Engineer: Which surface of the target does this nanobody cover? The target is a MerR family transcriptional regulator from Rhodopirellula europaea, possibly just one domain of it.
Target sequence: MEKLDNYLTIKNAAAFLGVSQNTVRNWGRAGKIPMHRNPVNGYRLFKQSDLEQLLNEAEKSRTVPRKAR
Starting nanobody: QVQLQESGGGLVQPGGSLRLSCAASGFTFSNNPMRWYRQAPGEEREFVAFIDPDGSFINYADSVKGRFTISRDNGKNTLYLQMNSLKPEDTAVYFCVAIFSGLRFSWGQGTQVTVSS

A model of the two together, with the target as the first chain:
Amino acid sequence: MEKLDNYLTIKNAAAFLGVSQNTVRNWGRAGKIPMHRNPVNGYRLFKQSDLEQLLNEAEKSRTVPRKAR
Amino acid sequence: QVQLQESGGGLVQPGGSLRLSCAASGFTFSNNPMRWYRQAPGEEREFVAFIDPDGSFINYADSVKGRFTISRDNGKNTLYLQMNSLKPEDTAVYFCVAIFSGLRFSWGQGTQVTVSS
């Protein structure tokens, strides 16, 4: 079951990803990350699992782990 | 050059606790968000916890929420993970992670946590 506390605002998504808020907005608009809306206030929301997936894909495309642990 | 060194792993029984530490150098620790990841044998690495530079925004993977606490001491350039109520499924190598511009990951060496009766 997905909980609302797993959804992040643009500000928190930007902090989580390490990018600007404008980058998060652009990525949501372009469909690079699924974008949702808070049903109460209409603010853009981003699911934490989708942000985790984006980071994982970025890491795989740039770097192979140096050592097995 | 970025260095991240984890410590504090070990063997513990289910329900037990461990506290992991990560000593950081080679970058401005107090300006960077920090994260813990873990990797069980034969599995992909998975996100565990995130903390922003001043500690005002903290996130956890759903599987550890309520049991693990991430914290940081910017004066000591050290990241922590307090792990309580440990379960066998928490068994993994735990990594301290920093992400830099261009989404470049820097990984620590890892510390083994084993939860077994």

Analyst: A mostly helical patch, with nonpolar target residues L8, A15, F16, L55 and A58 alongside polar N12, Q48, E59, K60 and R62. Numbering is sequential along each chain, with no antibody scheme. All structures and binding outcomes here are computed, not measured.

Engineer: The starting nanobody is our working design. Can I order F57S with G102N without losing binding?

Analyst: No, predicted binding drops sharply. F57 in CDR2 rests against target L8 and N12, and the backbone of G102 in CDR3 hydrogen-bonds to target R62. The mutant has no reliable placement. Serine gives up the ring's surface and asparagine restricts the backbone, so either could be responsible.

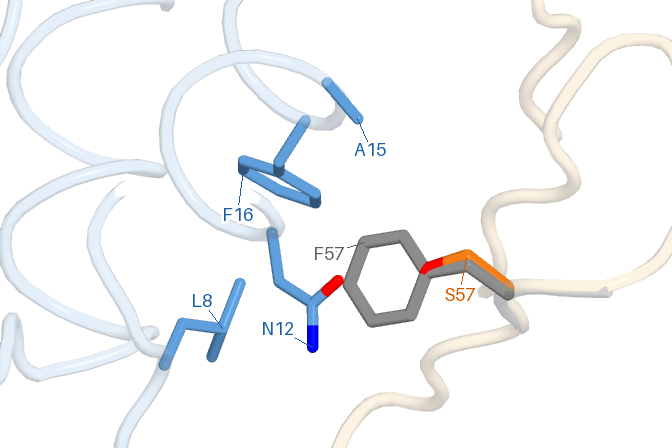
F57S overlaid on the earlier pose near target L8, N12, A15 and F16, with the old side chain gray, the new one orange and target residues blue. Here and below, any dashes link polar atoms that lie close in one sampled model; a bond that most other predictions lack is treated as absent in the text.

Engineer: Would R35G with F105K be preferred over the working design?

Analyst: No, it is predicted to bind far worse, with no dependable pose. R35 in CDR1 hydrogen-bonds to the backbone of target F16, which a glycine has no side chain to reach. F105 in CDR3 covers target L55 and E59. Lysine might suit the glutamate, but probably not the leucine.

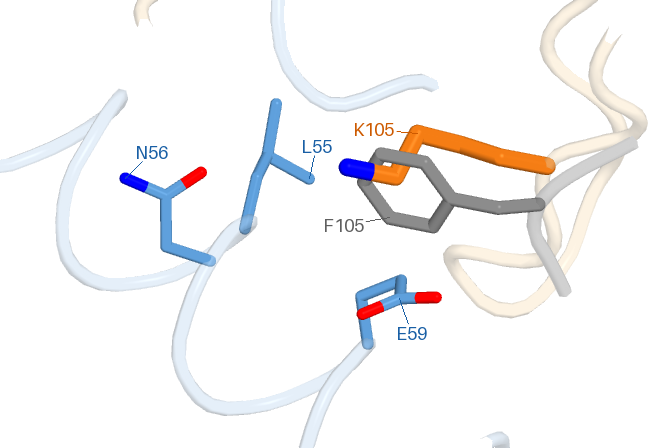
F105K overlaid on the earlier pose near target L55, N56 and E59.

Engineer: Evaluate F57S with G102E: better, worse or equivalent?

Analyst: Much worse, by prediction. Glutamate could in principle pair with target R62, but no convincing complex emerges. This mutant also lacks the ring over target L8 and N12, so the glutamate cannot be judged separately.

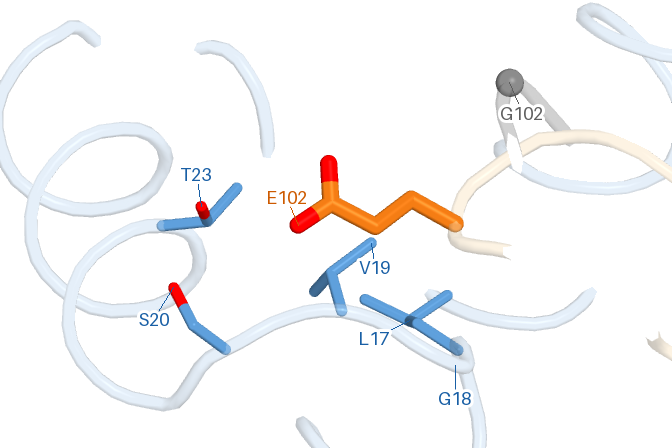
G102E overlaid on the earlier pose near target L17, G18, V19, S20 and T23.

Engineer: How does F50R with F105M fare?

Analyst: It is expected to fare far worse, and its placement is uncertain. F50 in CDR2 lies against target A15 and F16, a nonpolar spot where arginine's charge is probably costly. Methionine keeps binder position 105 hydrophobic but lacks the flat face that meets target L55 and E59.

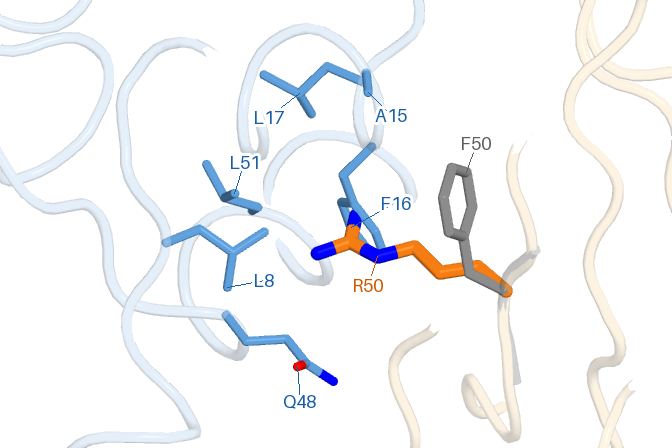
F50R overlaid on the earlier pose near target L8, A15, F16, L17, Q48 and L51.

Engineer: Does F57L with G102D leave binding intact?

Analyst: No, predicted binding is impaired, though less severely than in the previous mutants. Leucine may preserve some nonpolar cover for target L8, while aspartate replaces the flexible glycine by target R62. Without a trustworthy pose, that remains a guess.

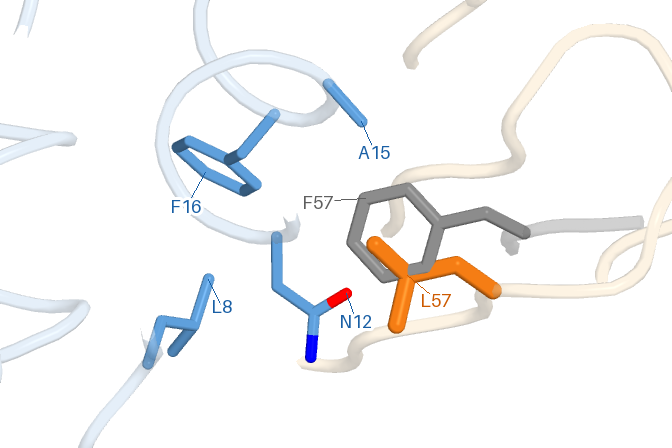
F57L with target L8, N12, A15 and F16.

Engineer: Can I safely order N59L with L103M?

Analyst: Yes, predicted binding improves greatly, and this becomes the working design. In CDR2, binder N59 touches and hydrogen-bonds to target Q48. Leucine gives up the bond but contacts target L8 and F16 as well as Q48. In CDR3, L103 meets only target A58, whereas methionine also reaches V19, W27 and L55, and its backbone bonds to R62. Broader hydrophobic contact plausibly outweighs a lost salt bridge between binder K65 and target D5, though the substitutions cannot be credited separately.

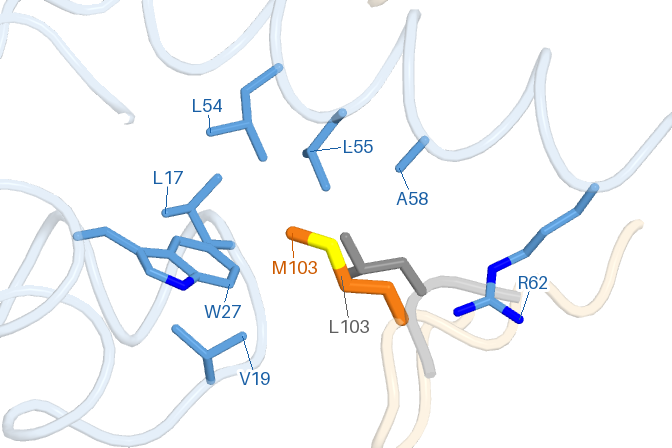
L103M with target L17, V19, W27, L54, L55, A58 and R62.

Engineer: Would R35Y with F105L be preferred over that?

Analyst: No, they are predicted to bind about equally, so the working design stays. Tyrosine keeps the hydrogen bond to the target F16 backbone and adds contact with F16 and L55. L105 retains target E59 but lets go of L55. Binder I99 moves from target L55 to L17 and G18, M103 loses target V19, and R45 loses its salt bridge to target E59. Gains and losses seem to cancel.

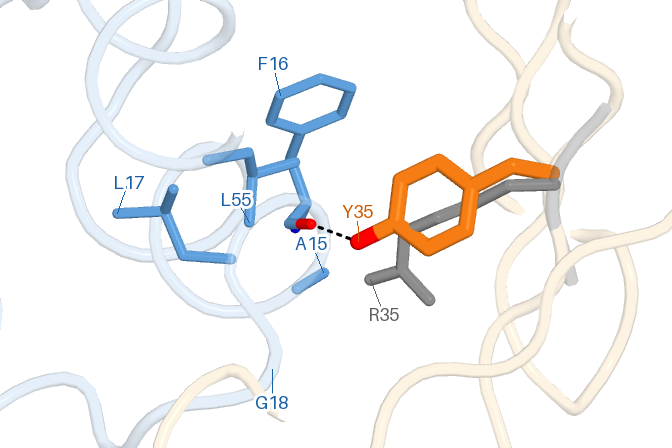
R35Y with target A15, F16, L17, G18 and L55.

Engineer: And L59G with I99V: better, worse or equivalent?

Analyst: Far worse in the prediction, with no settled pose. Glycine removes the side chain spanning target L8, F16 and Q48, and valine shortens the CDR3 residue touching target L55. Both probably leave gaps in the hydrophobic contact.

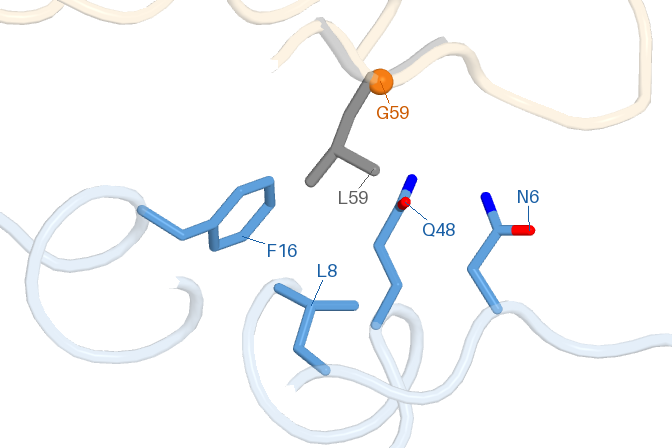
L59G with target N6, L8, F16 and Q48.

Engineer: Briefly, how does F50K with F57H compare?

Analyst: Its predicted binding is much weaker. The working design's two phenylalanines together cover target L8, N12, A15 and F16. Charged lysine and polar histidine presumably suit that largely nonpolar patch poorly, and the mutant cannot be placed with confidence.

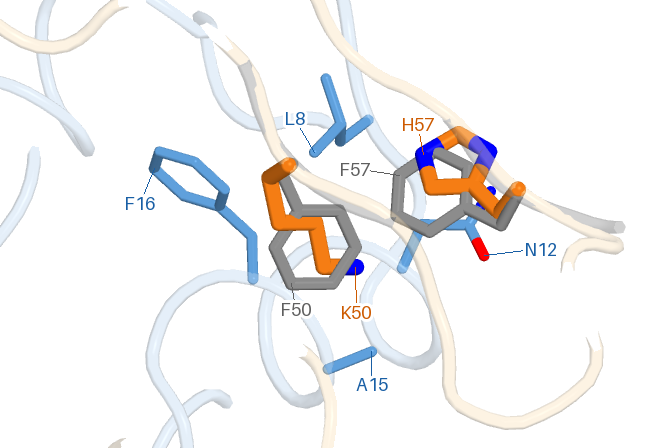
F57H and F50K overlaid on the earlier pose near target L8, N12, A15 and F16.

Engineer: Does binding survive N32Y with M103L?

Analyst: Yes, it is predicted to improve, making this the working design. Binder position 32 in CDR1 has no lasting target contact as either residue. Restoring L103 leaves it only target A58, without methionine's contacts to V19, W27, L55 and R62. Binder L59 also loses target L8, and G102 its bond to target R62. These contacts do not explain the gain.

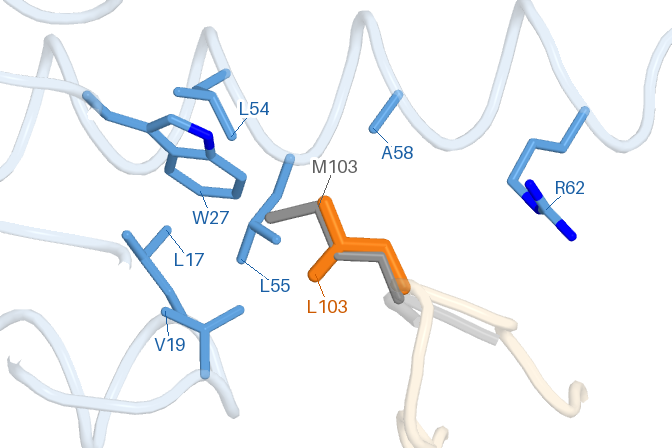
M103L with target L17, V19, W27, L54, L55, A58 and R62.

Engineer: Can I order L103P with F105N without worry?

Analyst: No, expect a large loss of binding. Proline leaves target A58, and asparagine only grazes target E59 and R62, abandoning L55. The nanobody shifts: R35 gains target L55, but I99 loses it and F57 loses target A15. CDR3 seems to need its hydrophobic hold on this helix.

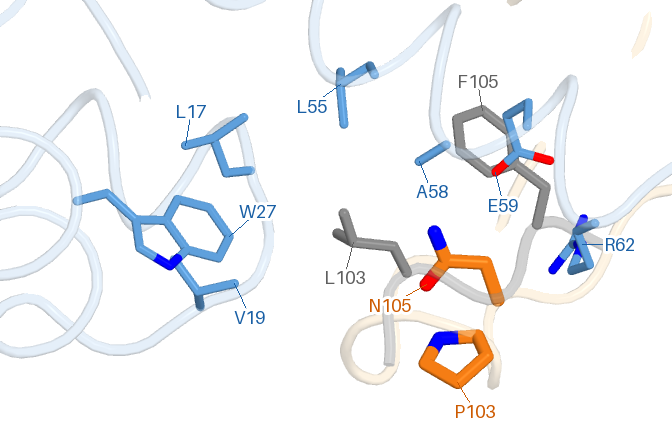
L103P and F105N with target L17, V19, W27, L55, A58, E59 and R62.

Engineer: Would R35F with L59T be the better choice?

Analyst: No, the working design is predicted to bind far better. Phenylalanine contacts target F16 and L55 but cannot make the hydrogen bond to F16 that arginine and tyrosine make. Threonine keeps target F16 and Q48 and adds a bond to Q48, while binder F57 loses target A15. The missing backbone bond or threonine's smaller nonpolar surface could be the cost.

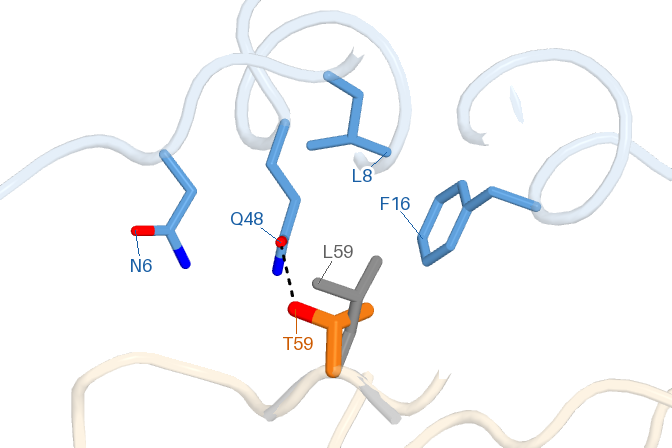
L59T with target N6, L8, F16 and Q48.

Engineer: What is the verdict on F57S with L59Q?

Analyst: A much worse binder, as modelled, with no credible pose. Both CDR2 positions turn polar, which probably deprives target L8, A15 and F16 of hydrophobic partners.

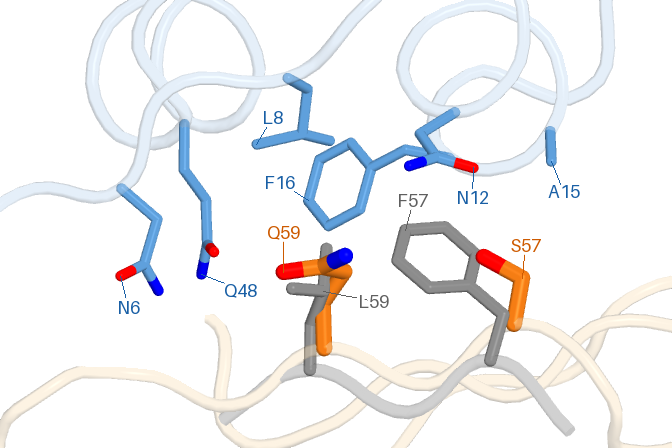
L59Q and F57S with target N6, L8, N12, A15, F16 and Q48.

Engineer: How does F57Y with L59F fare?

Analyst: Far worse, the prediction says. Tyrosine keeps target N12 and A15 but loses L8. F59 takes up target L8 and N12 and keeps F16, but leaves Q48. Binder K65 gains a hydrogen bond to target N6, while R45 loses its salt bridge to target E59. The extra bulk may seat the nanobody less well.

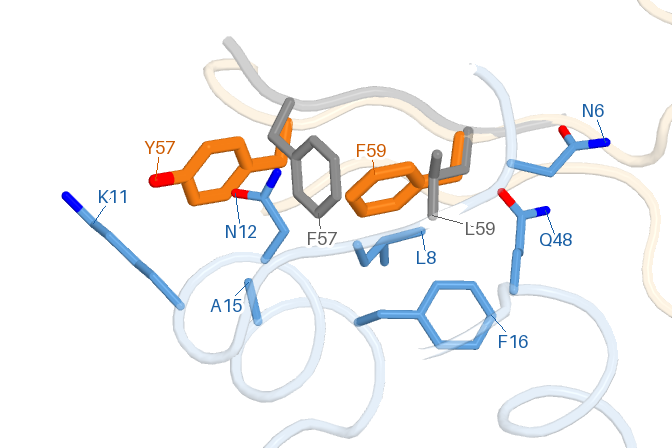
L59F and F57Y with target N6, L8, K11, N12, A15, F16 and Q48.

Engineer: Does R35D with F50W leave binding intact?

Analyst: No, computed binding falls steeply and the pose is unresolved. Aspartate is short and cannot donate arginine's hydrogen bond to the target F16 backbone. Tryptophan may also be too large for F50's place against target A15 and F16.

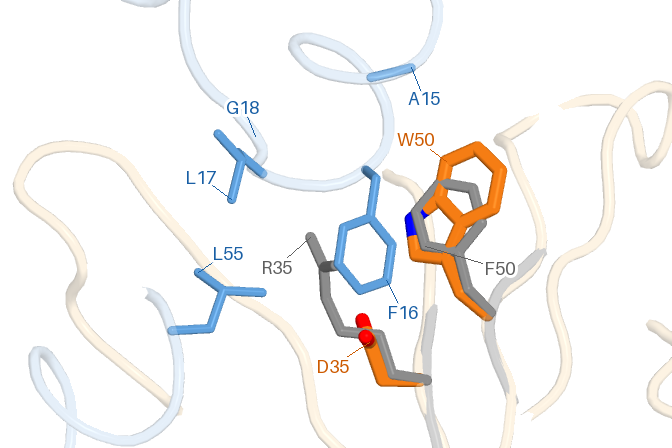
F50W and R35D overlaid on the earlier pose near target A15, F16, L17, G18 and L55.

Engineer: Is L103E with F105L safe to order?

Analyst: No, binding is expected to drop heavily. E103 trades contact with target A58 for a backbone bond to target R62, and L105 merely brushes target E59 and R62. Binder R35 and E44 gain contact with target L55 and K60, respectively. However, I99 loses target L55, F57 loses target A15, and W107 loses its bond to target E59. F105L was tolerated beside Y35 and M103, so its effect may depend on its neighbors.

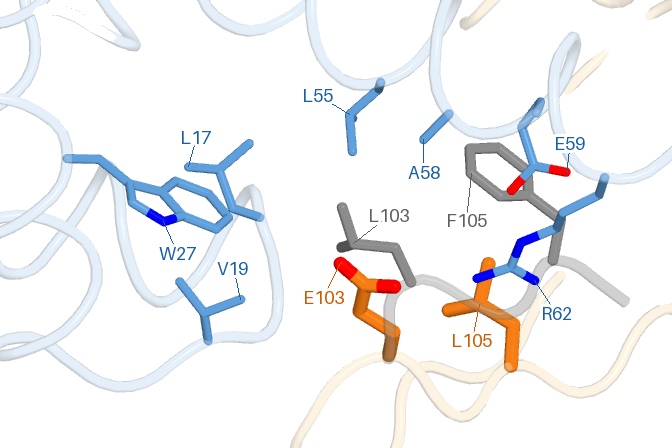
L103E and F105L with target L17, V19, W27, L55, A58, E59 and R62.

Engineer: Would you prefer R35G with F57K?

Analyst: No, the predictions strongly favor the working design and leave this mutant's position unclear. It removes the side chain bonding to target F16 and swaps the ring over target L8, N12 and A15 for a charge, likely weakening both sites.

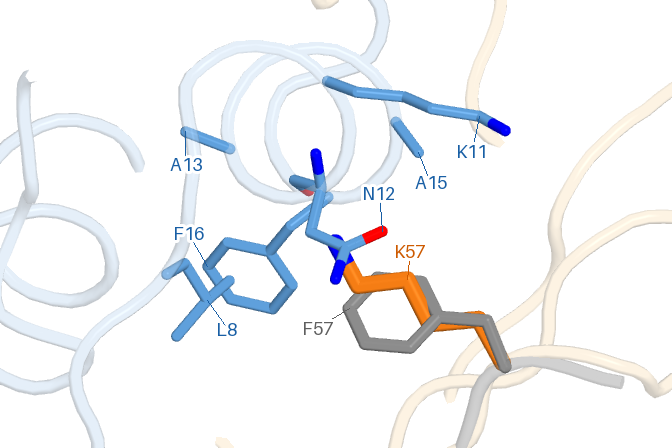
F57K overlaid on the earlier pose near target L8, K11, N12, A13, A15 and F16.

Engineer: Evaluate G102N with F105W.

Analyst: It is predicted to be far worse. G102 has no stable target contact in the working design, and asparagine only skims target R62. Tryptophan still meets target L55 and E59, but binder L103 loses target A58. Either larger side chain may distort CDR3, though the contacts say little about so large a drop.

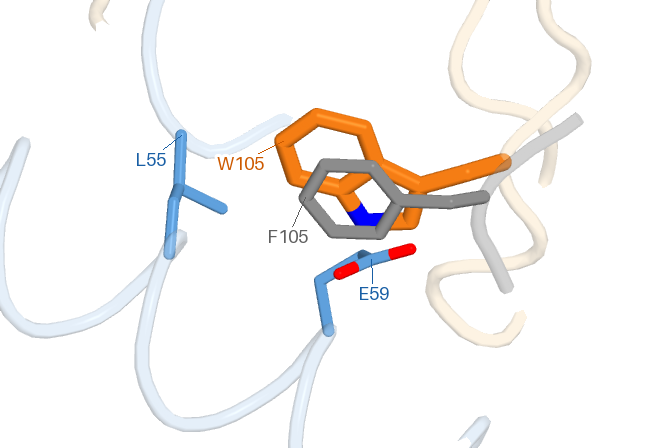
F105W with target L55 and E59.

Engineer: How does F57Y with F105P compare?

Analyst: Modelled binding is much poorer, with no well-defined pose. Tyrosine adds a hydroxyl to the ring facing target L8, N12 and A15. Proline removes the ring over target L55 and E59 and constrains the backbone, which may disturb CDR3.

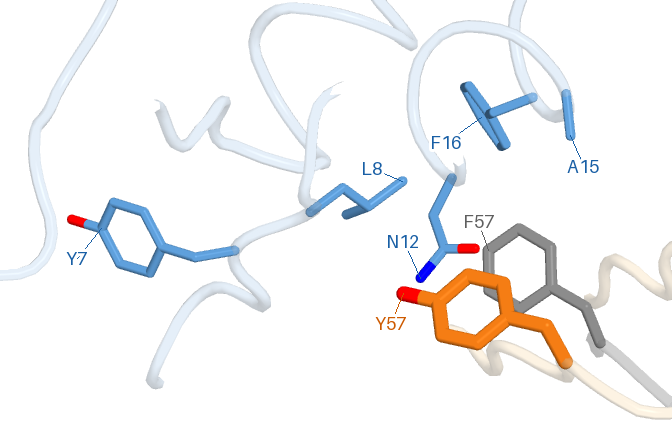
F57Y with target Y7, L8, N12, A15 and F16.

Engineer: Which design is best overall?

Analyst: The working design, carrying N32Y and N59L. It is predicted to bind far better than the start, with moderate confidence in its interface.
Its sequence: QVQLQESGGGLVQPGGSLRLSCAASGFTFSNYPMRWYRQAPGEEREFVAFIDPDGSFILYADSVKGRFTISRDNGKNTLYLQMNSLKPEDTAVYFCVAIFSGLRFSWGQGTQVTVSS

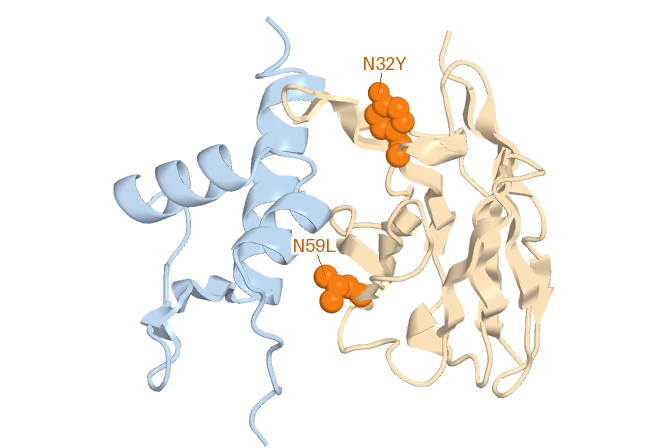
The final complex, with the target pale blue, the binder pale orange and side chains differing from the start as orange spheres.

Engineer: What does this target want from a binder?

Analyst: The predictions favor hydrophobic cover on two patches. Around target L8, A15 and F16, that means binder F47, F50 and F57, with a medium-sized leucine at 59. Around target L55 and A58, it means binder I99, leucine or methionine at 103, and F105, with glycine kept at 102. Binder position 35 appears to need a long hydrogen-bond donor, arginine or tyrosine, for the target F16 backbone. Y32 is retained without a clear role.

Framework residues supply polar support: binder E44 pairs with target K60, R45 and W107 with target E59, and the Y60 backbone with target Q48.

The predictions disfavor charged or polar replacements on the hydrophobic patches, glycine at binder positions 35 or 59, proline at 103 or 105, and larger rings at 50, 57, 59 or 105. Every mutant pairs two substitutions, so these preferences are inferences from the overall pattern.